# Fitting a nanobody to a YwqK family antitoxin

How can one binder satisfy a surface that is both oily and charged? On this YwqK family antitoxin from a Marinimicrobia bacterium, isoleucines and leucines share the site with lysine, arginine and glutamate. Covering the first group frees water, while burying the second is costly without polar partners.

The target: MTKEKSLKIGKLEIKKSMVKNDEFSEVKIYNRSGNVRLIKNYKNNELSGTIRSYWPSGKVHLEGQYLNGIRSGTFKTYSEKGEVLLKEKYSKS

The starting nanobody: QVQLQESGGGLVQPGGSLRLSCAASGSVSGIDSTGWYRQPPGKQREWVATISRSGRIGYADSVKGRFAISRDNAKNTVYLQMNDLKPEDTAVYYCNAETFDSDSWGQGTQVTVSS

All structures and binding outcomes here come from computation, not experiment. Numbering is sequential along each chain, with no antibody scheme. Each step makes substitutions in the parent sequence, the nanobody's best version so far, and only improvements are carried forward.

## Step 1

Q: Could Asp101 to Leu, in CDR3, boost binding?

A: No, predicted binding stays level. Asp101 packs against the target's Leu12 and holds its Arg37 by a salt bridge and a backbone hydrogen bond. Leucine trades these for the target's Ile29, while the binder's Phe100 gains the target's Val27. Oily contact may offset the lost charge pairing.

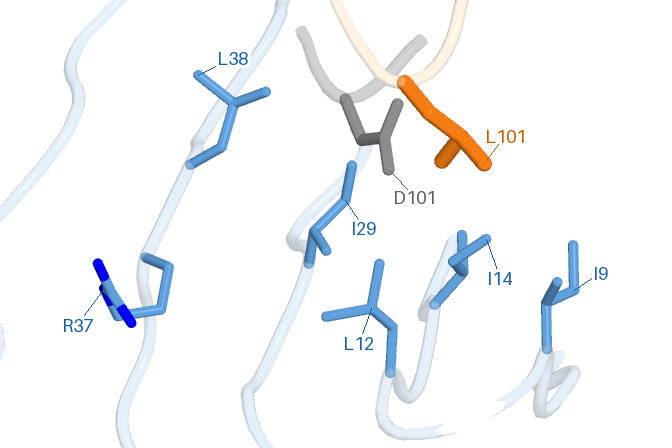
Asp101 to Leu near the target's Leu12, Ile29 and Arg37, with the old side chain gray, the new one orange and target residues blue. Each close-up shows one of several predicted models, with close polar atoms joined by dashes; only those that persist from model to model count as bonds in the text.

## Step 2

Q: Do Ser54 to Thr and Gly58 to Val, in CDR2, gain or lose affinity?

A: They lose predicted affinity. Thr54 keeps the hydrogen bond to the target's Glu46 and adds packing, and Val58 settles against the target's Ile70. The binder's Arg56 gains a salt bridge to that glutamate, but its Ser52 stops hydrogen bonding there. Added contact evidently guarantees nothing.

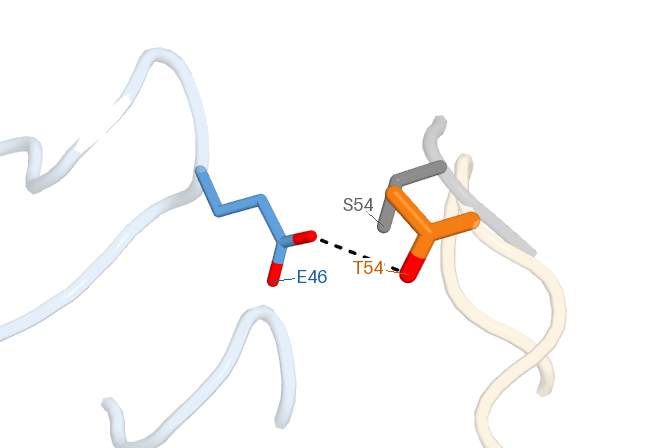
Ser54 to Thr beside the target's Glu46.

## Step 3

Q: Do Ser54 to Asn and, in CDR3, Glu98 to Leu make a gain-of-binding variant?

A: No, modelled binding falls. Asn54 preserves the bond to the target's Glu46. Leu98 cannot reproduce glutamate's hydrogen bond to the target's Tyr66 or salt bridge to its Arg71, and packs against its Lys40, Leu47, Ile51 and Tyr66 instead. The pose shifts, possibly to fit the leucine, costing framework contacts with the target's Tyr90 and Ser91.

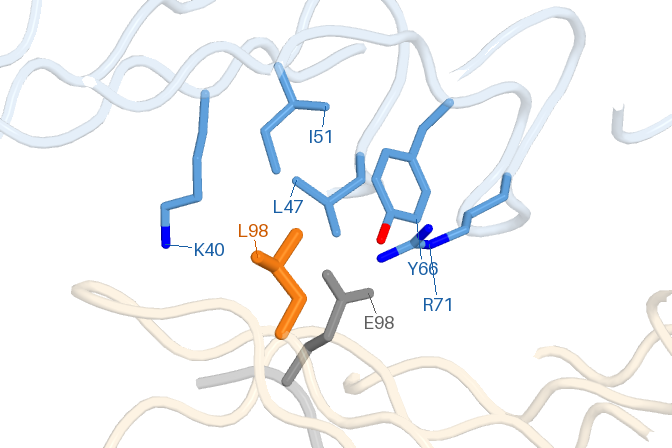
Glu98 to Leu among the target's Lys40, Leu47, Tyr66 and Arg71.

## Step 4

Q: Should I worry about Asp32 to Trp in CDR1, with Arg53 to Tyr and Ser54 to His in CDR2?

A: Yes, binding is predicted to worsen. Trp32 packs against the target's Tyr42, Glu46 and Leu47, but forfeits aspartate's salt bridge to its Lys40 and hydrogen bond to its Tyr42. Tyr53 finds no steady partner, and the binder's positions 52 and 54 both stop hydrogen bonding to the target's Glu46. Three rings may be too much for this polar edge.

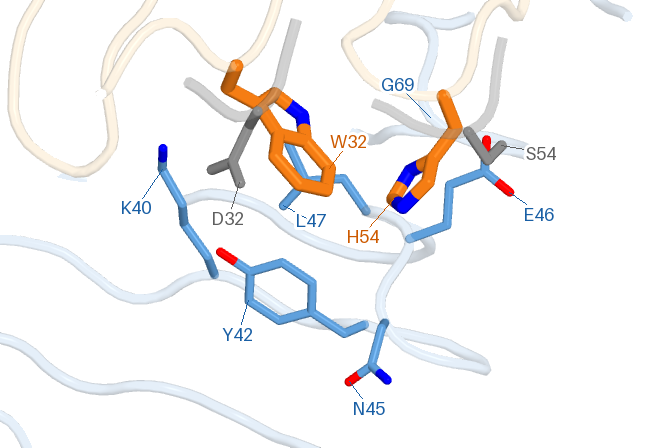
Asp32 to Trp and Ser54 to His near the target's Lys40, Tyr42, Glu46 and Leu47.

## Step 5

Q: What do Thr99 to Ser and Asp101 to Glu, in CDR3, do to predicted binding?

A: Neutral. Ser99 retains the backbone hydrogen bond to the target's Lys40. Glu101 keeps its charge yet loses the target's Arg37, again suggesting that this salt bridge is dispensable.

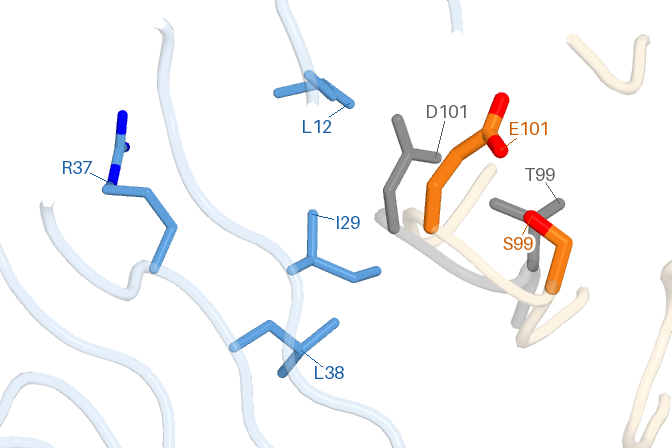
Asp101 to Glu and Thr99 to Ser, with the target's Leu12, Ile29, Arg37 and Leu38.

## Step 6

Q: Could Ile57 to Leu, in CDR2, strengthen binding?

A: No, it likely stays level. Both isomers only graze the target's Ile70, so moving the branch changes little.

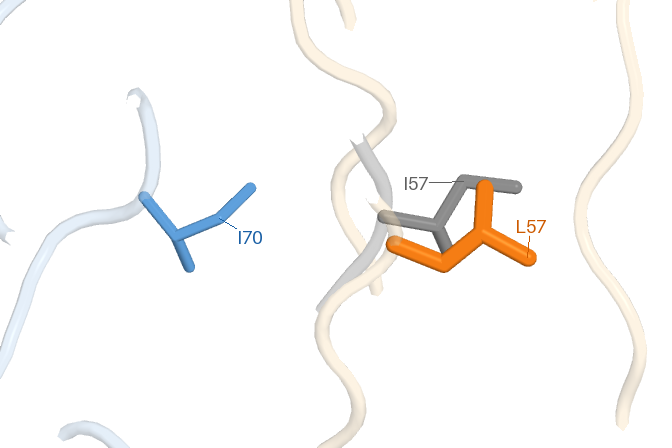
Ile57 to Leu near the target's Ile70.

## Step 7

Q: Which way does affinity move with Asp32 to Glu and Ile57 to Thr?

A: Predicted affinity rises, and this becomes the parent sequence. Glu32 keeps aspartate's contacts with the target's Lys40, Tyr42 and Leu47, and now also packs against the tyrosine. Thr57 still just brushes the target's Ile70, and the binder's Ser52 loses its bond to the target's Glu46. Glutamate's longer reach may help, but neither substitution is tested alone.

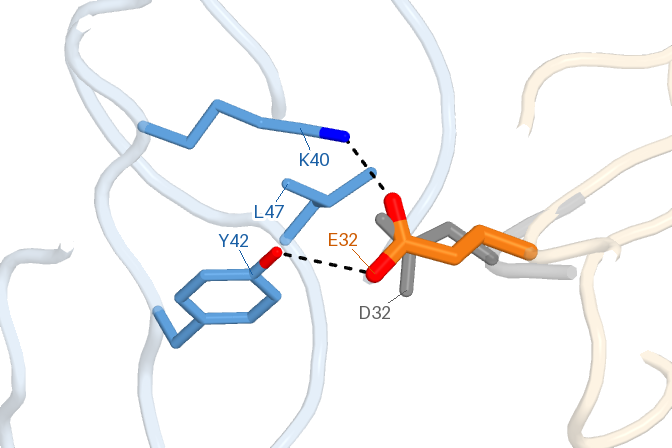
Asp32 to Glu beside the target's Lys40, Tyr42 and Leu47.

## Step 8

Q: Does Thr99 to Gln count as a gain-of-binding variant?

A: No, the prediction is neutral. Position 99 binds the target's Lys40 through its backbone, which glutamine supplies equally well.

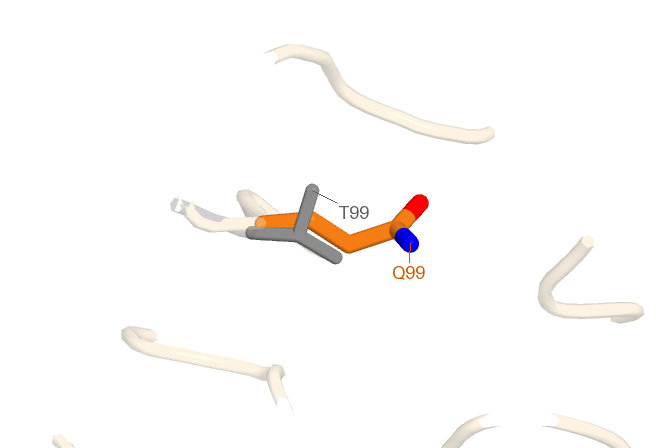
Thr99 to Gln, with no target residue close enough to draw.

## Step 9

Q: Are Thr50 to Val, in CDR2, and Thr99 to Arg cause for concern?

A: Yes, binding is expected to weaken. Val50 still packs on the target's Ile70, and Arg99 keeps the backbone bond to its Lys40. The binder's Phe100 slips off the target's Ile29, but that also happens in the neutral step 5, so the contacts leave this drop unexplained.

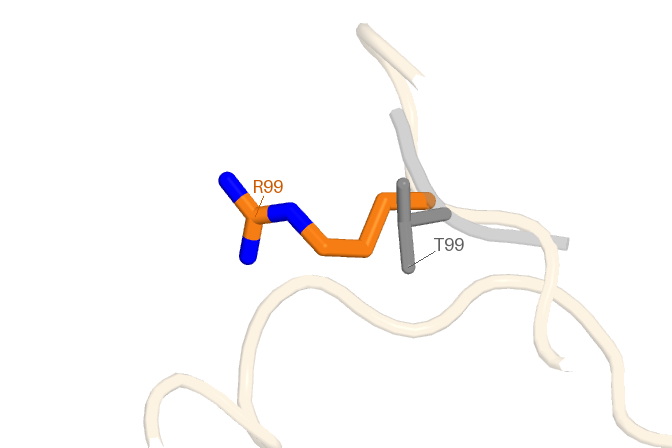
Thr99 to Arg, with no target residue near enough to show.

## Step 10

Q: Briefly, what is the predicted effect of Ser54 to Thr alone?

A: Neutral. Threonine keeps the hydrogen bond to the target's Glu46 and adds packing, while the binder's Arg53 bonds to the backbone of the target's Asn45. This casts suspicion on Val58 in step 2, although the parent sequence has since changed.

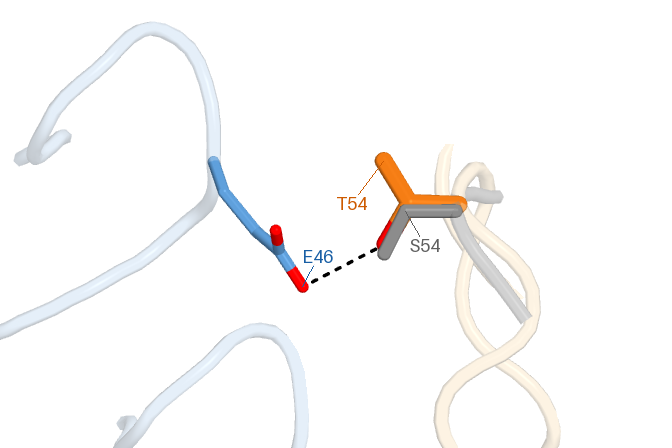
Ser54 to Thr next to the target's Glu46.

## Step 11

Q: Could Thr50 to Ser, Gly58 to Ala and Glu98 to Gly boost binding?

A: No, computed binding holds about steady. Ser50 and Ala58 both pack on the target's Ile70, while Gly98 abandons its Tyr66 and Arg71. Either the other substitutions compensate, or Glu98's polar bonds matter less than they appear to.

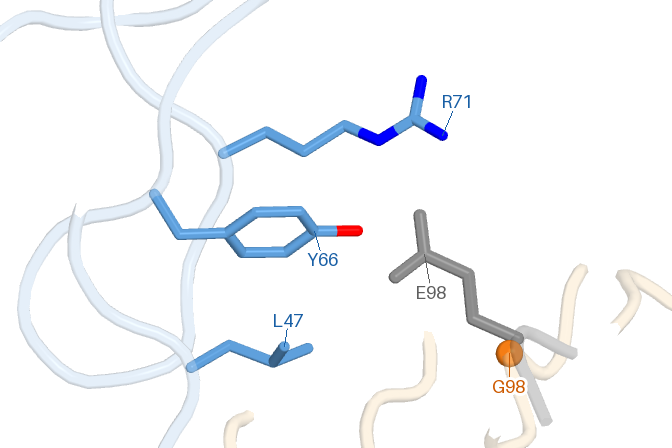
Glu98 to Gly near the target's Leu47, Tyr66 and Arg71.

## Step 12

Q: Is affinity gained or lost with Glu98 to Asp and Phe100 to Met, in CDR3?

A: It is predicted to be lost. Asp98 keeps the polar bonds to the target's Tyr66 and Arg71 but no longer packs on the tyrosine. Phe100 spans the target's Ile14 and Ile29, whereas methionine holds only the former. A broad ring may cover this patch better than a flexible chain.

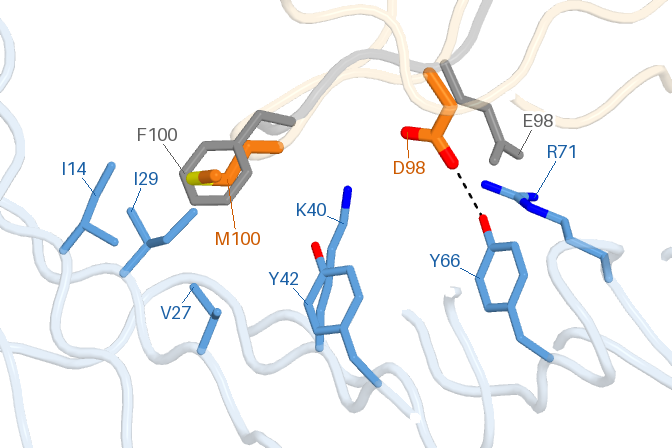
Phe100 to Met and Glu98 to Asp, with the target's Ile14, Ile29, Tyr66 and Arg71.

## Step 13

Q: Should Thr50 to Tyr with Phe100 to Asn be considered a gain of binding?

A: No, predicted binding drops sharply. No reliable pose emerges, so the new contacts are unknown. Tyrosine might crowd the target's Ile70, and polar asparagine is a poor match for its Ile14 and Ile29.

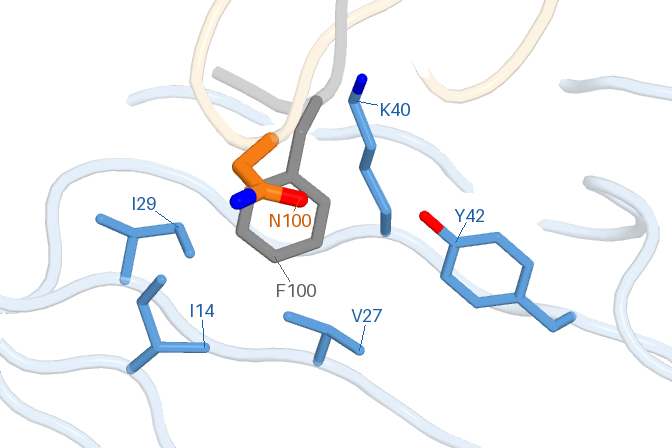
Phe100 to Asn by the target's Ile14, Val27 and Ile29.

## Step 14

Q: Should I worry about Ser54 to Gln, Thr99 to Leu and Asp101 to Leu?

A: No, binding is predicted to improve, and all three join the parent sequence. Gln54 replaces a hydrogen bond to the target's Glu46 with packing, and Leu99 keeps the backbone bond to its Lys40. Leu101 leaves the target's Arg37 for its Leu12 and Ile29, extending the oily contact. Leu101 alone is neutral in step 1, so the credit belongs to the combination.

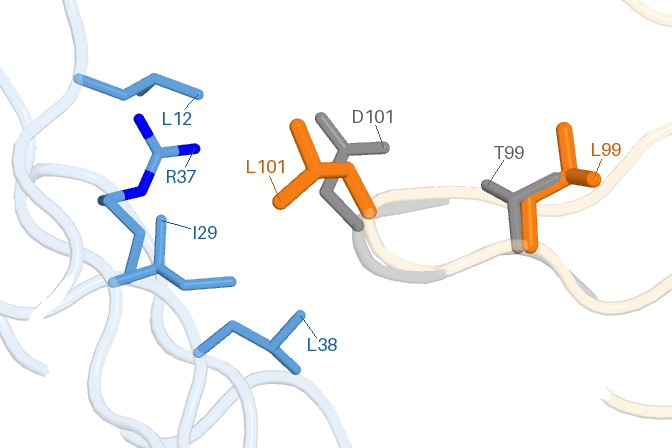
Asp101 to Leu and Thr99 to Leu, with the target's Leu12, Ile29, Arg37 and Leu38.

## Step 15

Q: In short, how do Ser52 to His and Thr57 to Asp, in CDR2, affect predicted binding?

A: Very negatively. The complex cannot be placed with confidence. Ser52 lies against the target's Gly69, where histidine may not fit, and Asp57 would bring charge near the target's oily Ile70. Either could be responsible.

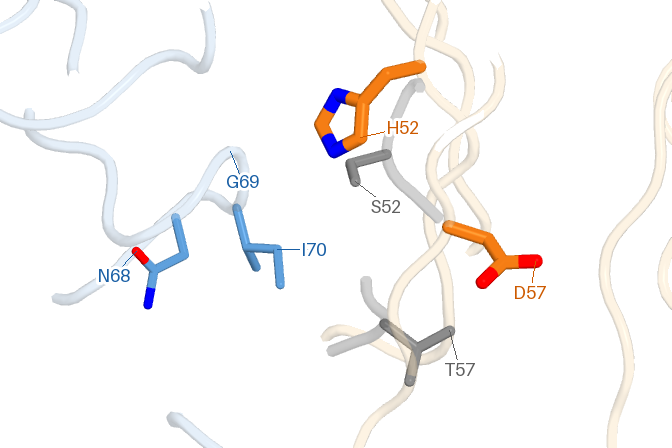
Ser52 to His and Thr57 to Asp near the target's Asn68, Gly69 and Ile70.

## Step 16

Q: Could Glu32 to Ser improve binding?

A: No, it likely stays level. Serine drops the bonds to the target's Lys40 and Tyr42 and only skims its Leu47. The binder's Leu99 also loses its backbone bond. Exposed polar bonds may be worth little when water can replace them.

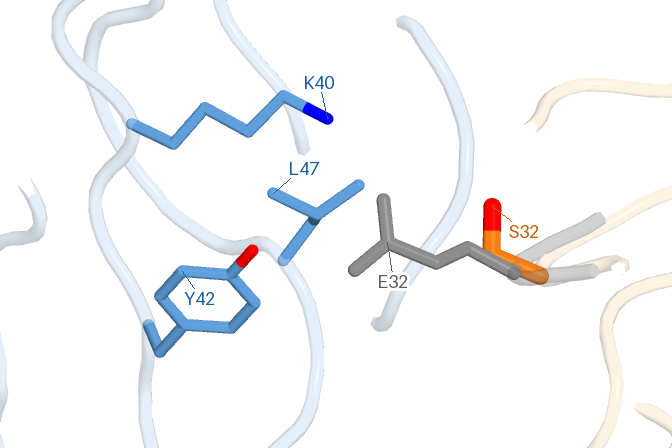
Glu32 to Ser near the target's Lys40, Tyr42 and Leu47.

## Step 17

Q: Do Ser52 to Gly, Leu99 to Lys and Phe100 to Glu gain or lose affinity?

A: They lose a great deal of predicted affinity. Gly52 scarcely reaches the target's Gly69, while Lys99 keeps the backbone bond to its Lys40. Glu100 retains the target's Val27 but loses its Ile14 and Ile29. A charge on this oily patch is a plausible culprit, though it is not isolated.

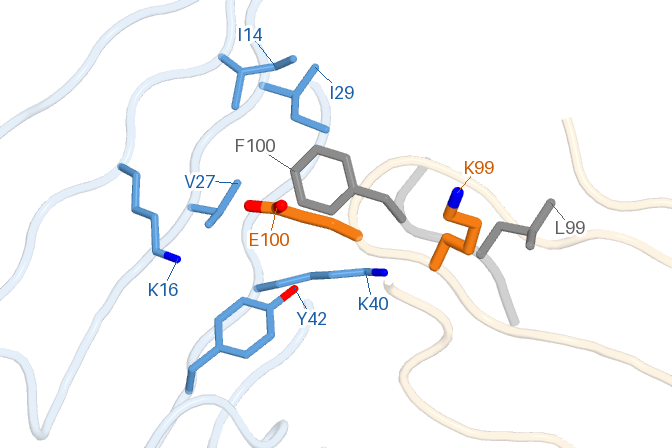
Phe100 to Glu and Leu99 to Lys, with the target's Ile14, Val27, Ile29 and Lys40.

## Step 18

Q: Is Ser33 to Ala, in CDR1, a gain-of-binding variant?

A: Yes, it gains predicted binding and is kept. Both side chains only graze the target's Gly69, but the target's Arg71 acquires a hydrogen bond from the binder's Tyr37, packing from its Glu98 and a salt bridge from its Asp103. Removing the hydroxyl seems to act indirectly, perhaps by letting the loops settle.

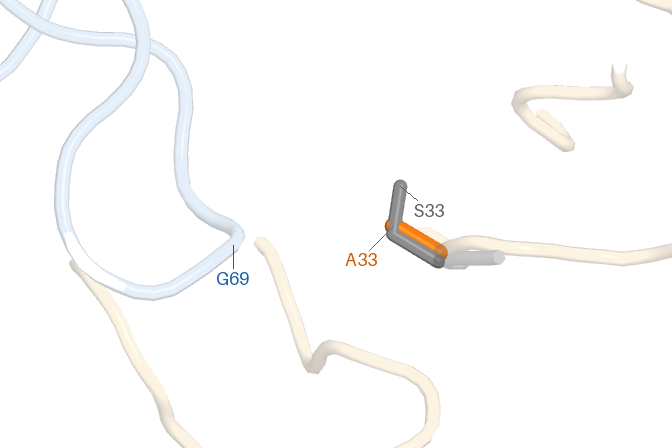
Ser33 to Ala near the target's Gly69.

## What this target wants

The best design carries Glu32, Ala33, Gln54, Thr57, Leu99 and Leu101. It has a confidently modelled interface and is predicted to bind far better than the start.

Its sequence: QVQLQESGGGLVQPGGSLRLSCAASGSVSGIEATGWYRQPPGKQREWVATISRQGRTGYADSVKGRFAISRDNAKNTVYLQMNDLKPEDTAVYYCNAELFLSDSWGQGTQVTVSS

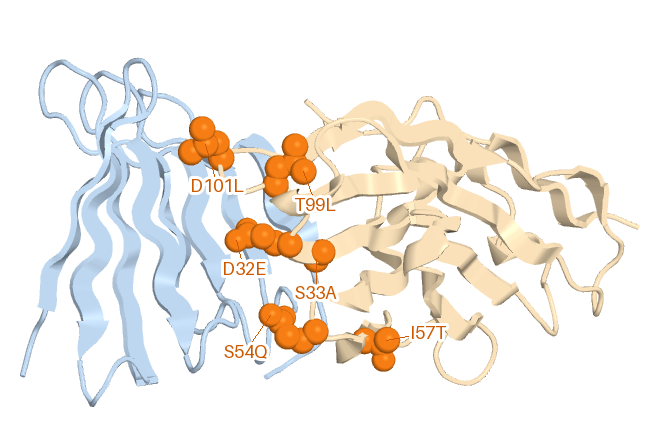
The final complex, with the target pale blue, the binder pale orange and side chains that differ from the start as orange spheres.

The predictions favor an oily CDR3, with Phe100 across the target's Ile14, Val27 and Ile29, and Leu101 alongside. Every variant replacing Phe100 fares worse, though each carries other substitutions. The binder's Tyr37, Glu98 and Asp103 surround the target's Arg71, apparently helped by Ala33. The framework's Tyr37 and Trp47, never varied, rest on the target's Tyr90.

They also favor small side chains at binder positions 50 and 52, against the target's Ile70 and Gly69, with Gln54 and Arg56 meeting its Glu46. Position 32 accepts glutamate or serine, and position 99 takes several uncharged residues.

The combinations predicted to fare worst put a polar residue at binder position 100, or a ring at 50 or 52. Avoid those, and be wary of Leu98, Val58 and positive charge at 99, each seen only in weaker combinations.